Target, the ATP synthase epsilon chain from Fusobacteriota: MTNFNLEIVTPQKVILKEEATMVIARTIVGDIGILANHAPLVTELALGEMKIKHGDKEKDFFISGGFLEISKDKVLILADKAINAKDIDIEKEKEEKELYEAKLKKLSEDREIATTQQALKESLKKIELGSRRY

Starting binder, a 70-residue minibinder: MEVELKFENGGTVPETEEEAKRQLERFEKTYEKYKRKMEDESSEEREEVMAQLERMRSTLREALEELERQ

The site lay mostly on the target's strands, where hydrophobic V9, V42, F67, L76 and L78 sat among charged E7, E44, E69, K74 and D80, with loops at P11 and V29 alongside. From the binder's first helix, Y34 hydrogen-bonded to the backbone of target V9 and A79, F27 lay against F67, and R26 and K33 paired with E44 and D80. The second helix covered target V42, L76 and L78, while an N-terminal loop touched I32 and H38. All structures were computed, and every change in binding reflects a model's assessment of the interface rather than a measurement.

Grafting T12V onto the starting design, the first parent, left its predicted grip unchanged. The loop threonine had only grazed target L41 and V42, and valine grazed just L41. The substitution was not kept.

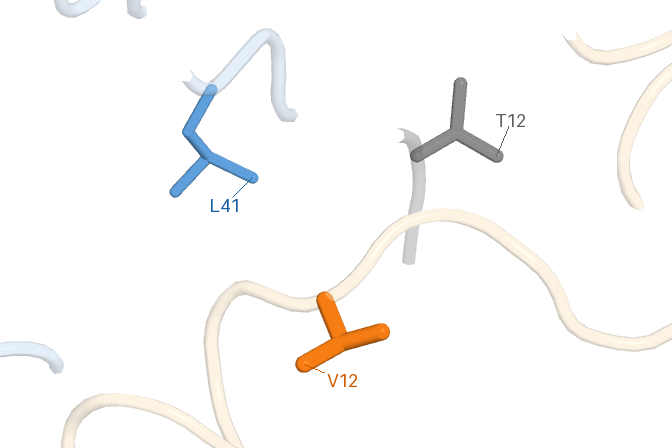
T12V near target L41, with the old binder laid onto the new pose, the old side chain gray, the new one orange and target residues blue. Here and below, any dashes link polar atoms that lie close in one sampled model; the text counts only contacts that most of the models share.

L60F was predicted to bind as well as the parent. In the second helix, phenylalanine preserved leucine's contact with target V42 and also reached F67. This hydrophobic patch apparently had room for a ring without rewarding it, so leucine stayed.

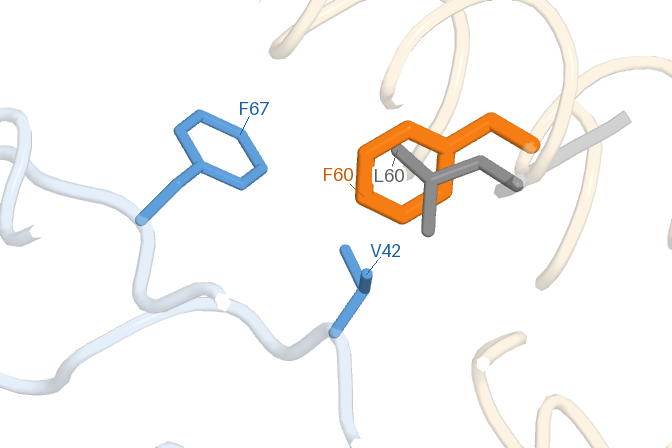
L60F with target V42 and F67.

The F7W variant kept the parent's modelled strength. Phenylalanine in the loop had rested on target H38, whereas tryptophan lay along V29, G30, D31 and I32, and binder V49 picked up target V9. The broader contact brought no advantage and was not adopted.

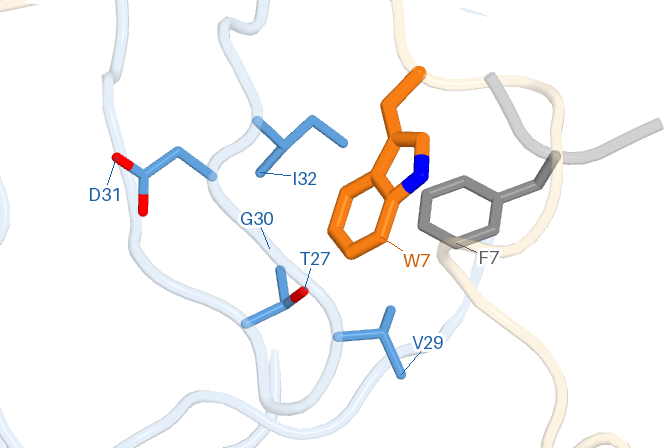
F7W beside target T27 and V29 through I32, with the old binder laid onto the new pose.

Judged against the parent, the computed hold of K37H was neither firmer nor looser. Like lysine, histidine leaned from the first helix onto target P11, and it added packing and a hydrogen bond with Q12. That bond may have been worth little in competition with water, and lysine remained.

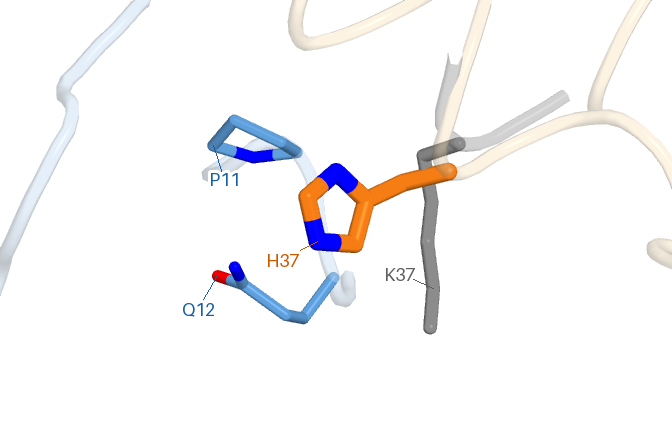
K37H with target P11 and Q12.

V3F/G10I/T12F/F27A appeared detrimental to predicted binding and was discarded. In the loop, position 3 still made no lasting contact, I10 newly met target L41, and F12 only brushed L41 and V42, as threonine had. A27 still touched target F67, but the pose shifted, and binder M56 lost E69 while R26 gained F67 and V49 gained V9. Removing the ring at 27 could have been costly, though it was not tested alone.

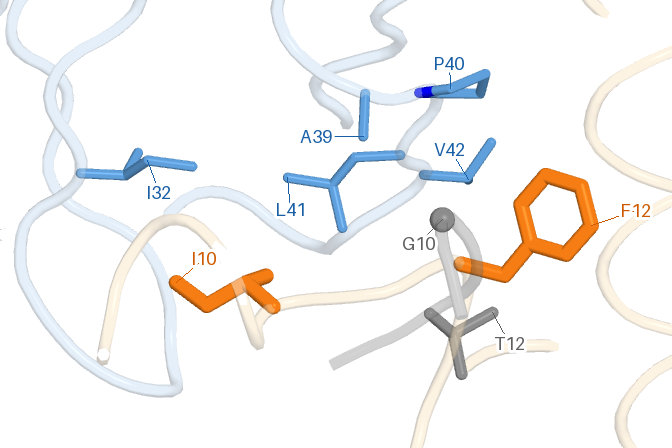
T12F and G10I with target I32, A39, P40, L41 and V42.

Swapping in F7S/K33L/Y34L/L60E left a far weaker predicted binder, which was dropped. It could not be placed reliably, so only the old contacts offered clues. Binder F7 had touched H38, K33 had paired with D80, and Y34 had combined its backbone hydrogen bonds with packing on V9, T10, P11 and L78. Leucine can supply neither salt bridge nor side-chain hydrogen bond, and glutamate at 60 would suit target V42 poorly. Any of these might have contributed.

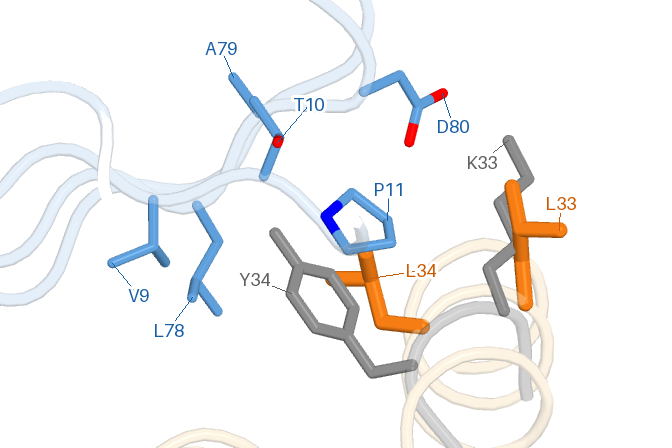
Y34L and K33L laid onto the earlier design's pose, with target V9, T10, P11, L78, A79 and D80.

Introducing Q23M/K33R/Y34I/M56V loosened the parent's modelled grip, and the variant, whose pose was uncertain, was set aside. Binder Q23 had skimmed target T43, E44 and F67, and M56 had covered V42, E69 and L78. Arginine preserved the charge at 33, but isoleucine lacked the ring and hydroxyl of Y34, a plausible but unisolated cause.

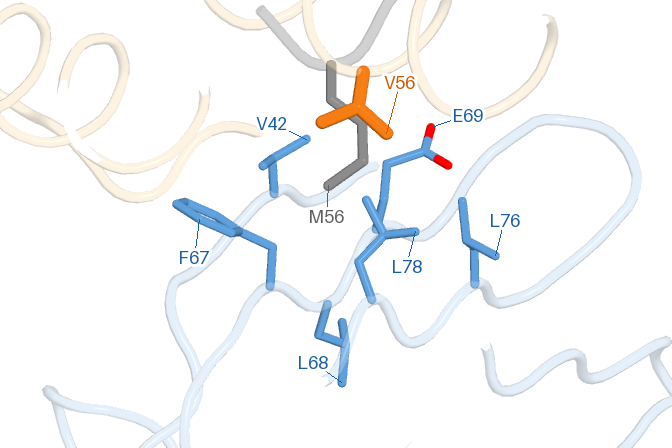
M56V with target V42, F67, L68, E69, L76 and L78.

R26E was computed to be as effective as the parent and was not retained. It turned the first helix's salt bridge with target E44 into a close approach of like charges, while also touching F67. The pose shifted and binder R22 took over the pairing with E44, which probably compensated.

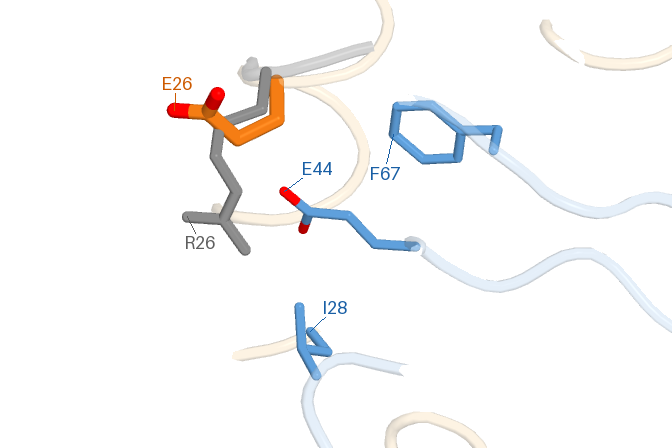
R26E with target I28, E44 and F67.

The V13M/Q23Y/K33H/T59F variant lost a great deal of predicted strength and was abandoned, with no trustworthy pose. In the parent, V13 had lightly touched target V29, L41 and V42, Q23 had sat near F67, and T59 had rested on V42. Three larger side chains may have crowded this region, and mostly neutral histidine would be a poor replacement for lysine opposite D80.

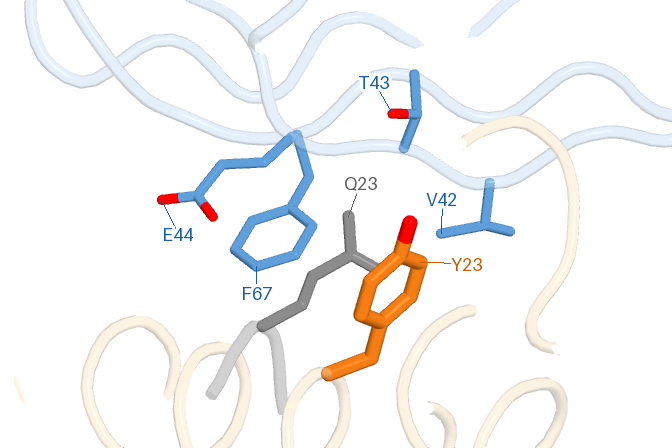
Q23Y with target V42, T43, E44 and F67.

With Q52L, the modelled hold was looser than the parent's, so glutamine stayed. It had packed from the second helix against target L76, seemingly a good partner for leucine, yet the variant had no dependable placement. Target E7 and K74 lie close by, and I suspect they favor a side chain that can hydrogen-bond.

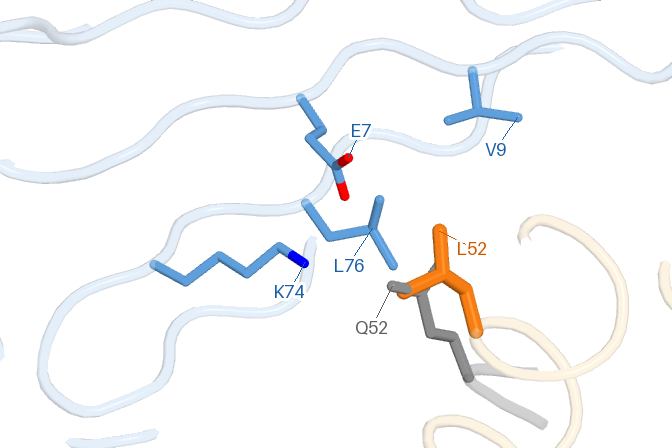
Q52L with target E7, V9, K74 and L76.

M56V on its own appeared beneficial to predicted binding and became the parent. Valine kept target V42 and E69 but gave up L78, which binder F27 now reached. Binder V49 gained V9 and Q52 hydrogen-bonded to K74, although T59 lost V42. The shorter side chain may have let the helices settle better against the strands. This also suggested that the earlier variant containing M56V had suffered from its other substitutions.

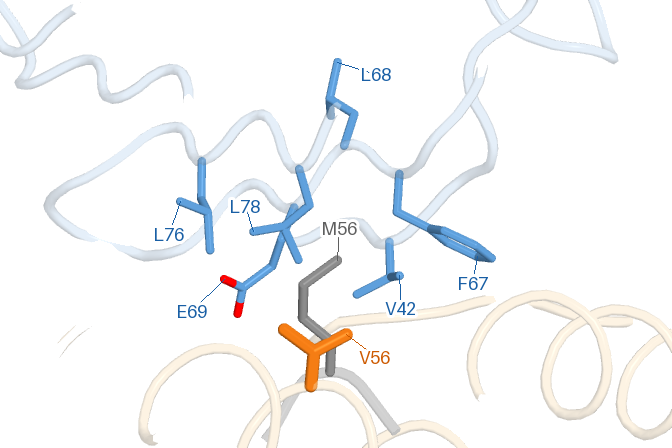
M56V with target V42, F67, L68, E69, L76 and L78.

Swapping in G11A/P14A gave a stronger predicted binder, and both substitutions were carried forward. Neither loop position had held a steady contact. Now A11 packed against target P40 and made a main-chain hydrogen bond with V42, while A14 stayed clear. Binder V13 gained T43, and T30 lost F67. Replacing flexible glycine and constrained proline perhaps helped the loop lie along the target strand, though their contributions could not be separated.

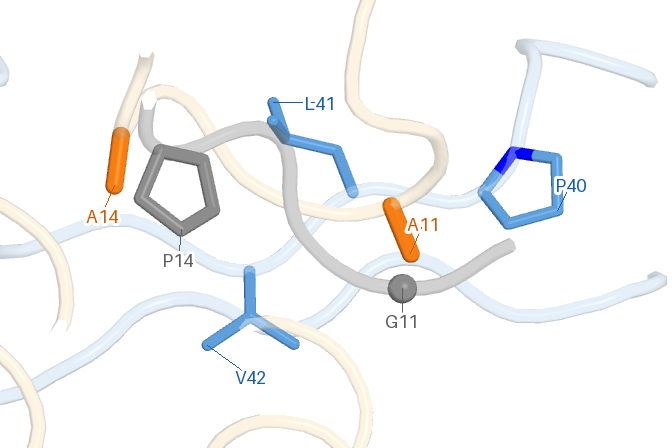
G11A and P14A with target P40, L41 and V42.

Grafting E8K onto this parent left the computed grip as it was, and it was not kept. Neither loop residue engaged the target steadily, which probably made the charge reversal immaterial. Elsewhere, binder R26 picked up F67.

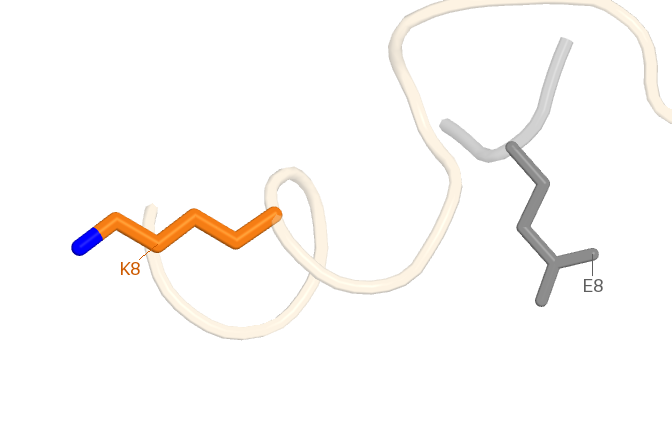
E8K, with the old binder laid onto the new pose and no target residue close enough to draw.

E48R/V56K was predicted to bind far more weakly than the parent and was rejected. Both second-helix residues formed salt bridges, R48 with target E7 and K56 with E69. However, R48 gave up glutamate's pairing with target K17 and faced the like charges of K17 and K74, while K56 lost the packing on V42. The pose moved, bringing binder E45 near target E7 and breaking the A11 bond to V42, along with V13's contact with T43 and F27's with L78. New contacts from binder F7 to V42 and N9 to I70 evidently did not make up for this.

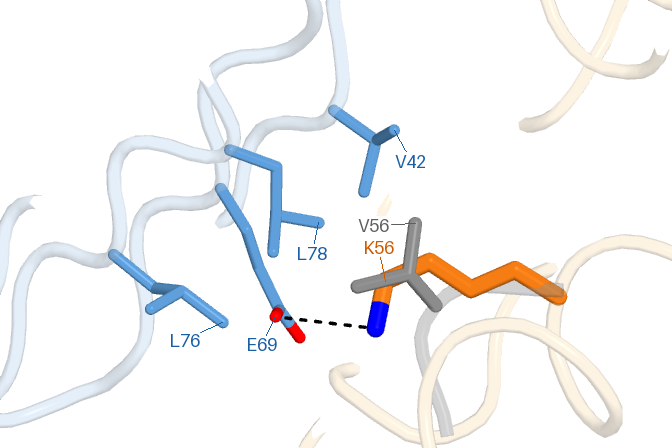
V56K with target V42, E69, L76 and L78.

The G10V variant matched the parent's modelled strength and went no further. Where glycine had made no steady contact, valine just brushed target P40 and L41. In a shifted pose, binder M38 packed and hydrogen-bonded with P11 and E41 met K13, but A11 lost P40, apparently an even trade.

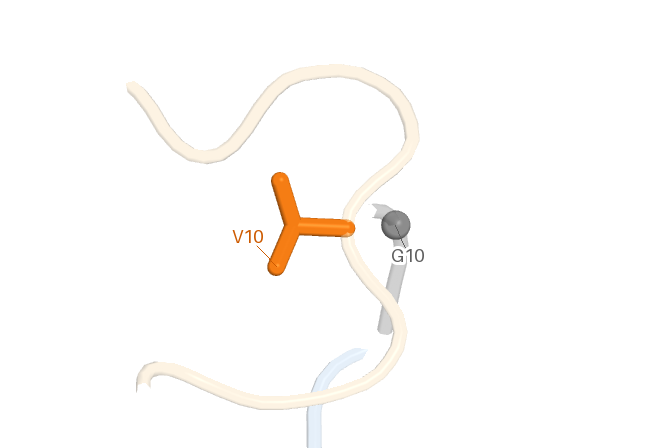
G10V, with no target residue close enough to draw.

Against the parent, the predicted hold of M38F was no firmer and no looser, so methionine remained. It had only glanced off target P11 from the first helix, and phenylalanine found no steady partner. Binder R26 gained F67 as F27 lost L78.

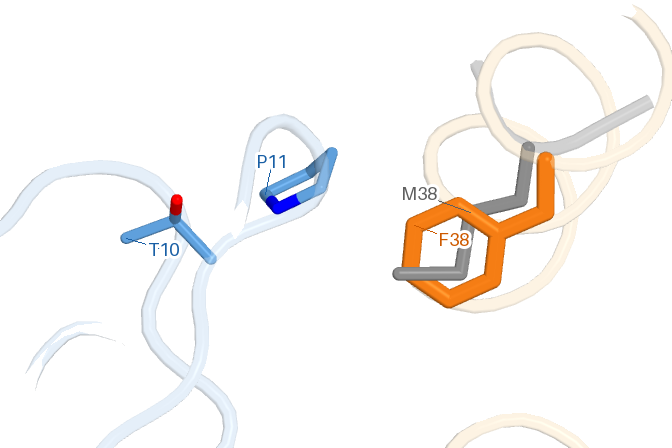
M38F with target T10 and P11.

V13A/E15D/K37V/T59I appeared beneficial to computed binding and was adopted. In the loop, A13 kept target V29 and exchanged packing on L41 and T43 for a main-chain hydrogen bond with V42, while position 15 remained out of contact. V37 and I59 kept their predecessors' contacts with P11 and V42, now with wholly nonpolar side chains. Binder K33 added packing on D80, and V56 reached L78. Closer backbone pairing and better hydrophobic matching are both plausible explanations, but no substitution was isolated.

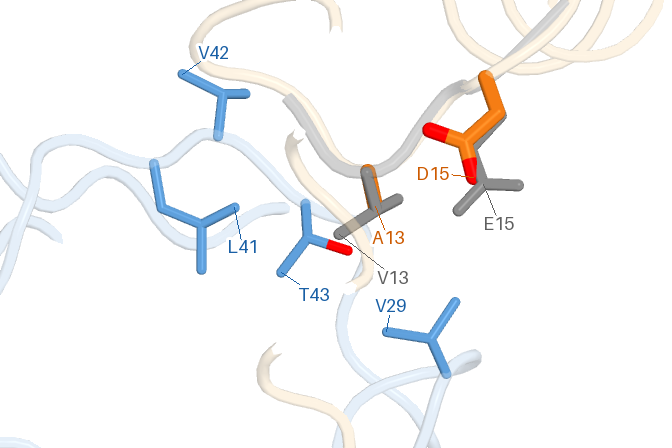
V13A and E15D with target V29, L41, V42 and T43.

That variant was the best overall, with a confidently modelled interface and far better predicted binding than the start. It carried G11A/V13A/P14A/E15D/K37V/M56V/T59I: MEVELKFENGATAADTEEEAKRQLERFEKTYEKYKRVMEDESSEEREEVMAQLERVRSILREALEELERQ

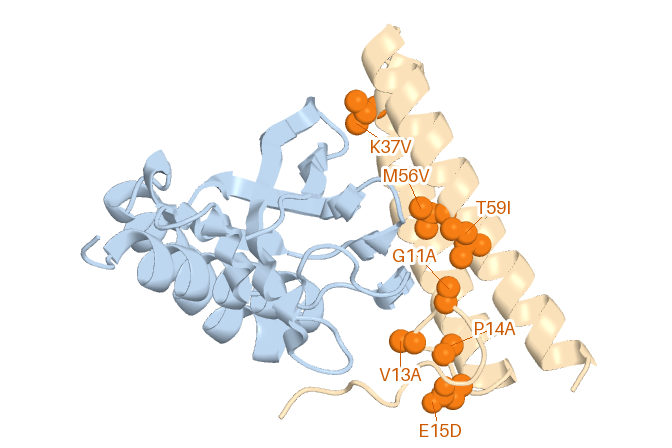
The final complex, with the target pale blue, the binder pale orange and side chains differing from the start as orange spheres.

The predictions favored a binder that engaged target V42 in two ways, with main-chain hydrogen bonds from small loop residues at 11 and 13, and with hydrophobic packing from 56, 59 and 60. Valine outperformed methionine at 56, while leucine and phenylalanine served equally at 60. Binder F27, V37, V49 and L53 covered target F67, P11, V9 and L78, respectively. Position 52 preferred glutamine to leucine, probably because it could bond to E7 and K74 while resting on L76.

Binder Y34, bonded to the backbone of V9 and A79, and K33, paired with D80, looked worth preserving, since every variant that altered them fared worse, though always alongside other substitutions. Binder R26 and R55 met target E44 and E69, but the charge at 26 was dispensable with R22 nearby. The predictions argued against combining positive charges at 48 and 56 or adding bulk at 13, 23 and 59 while altering K33, and they gave no reward for merely enlarging peripheral side chains.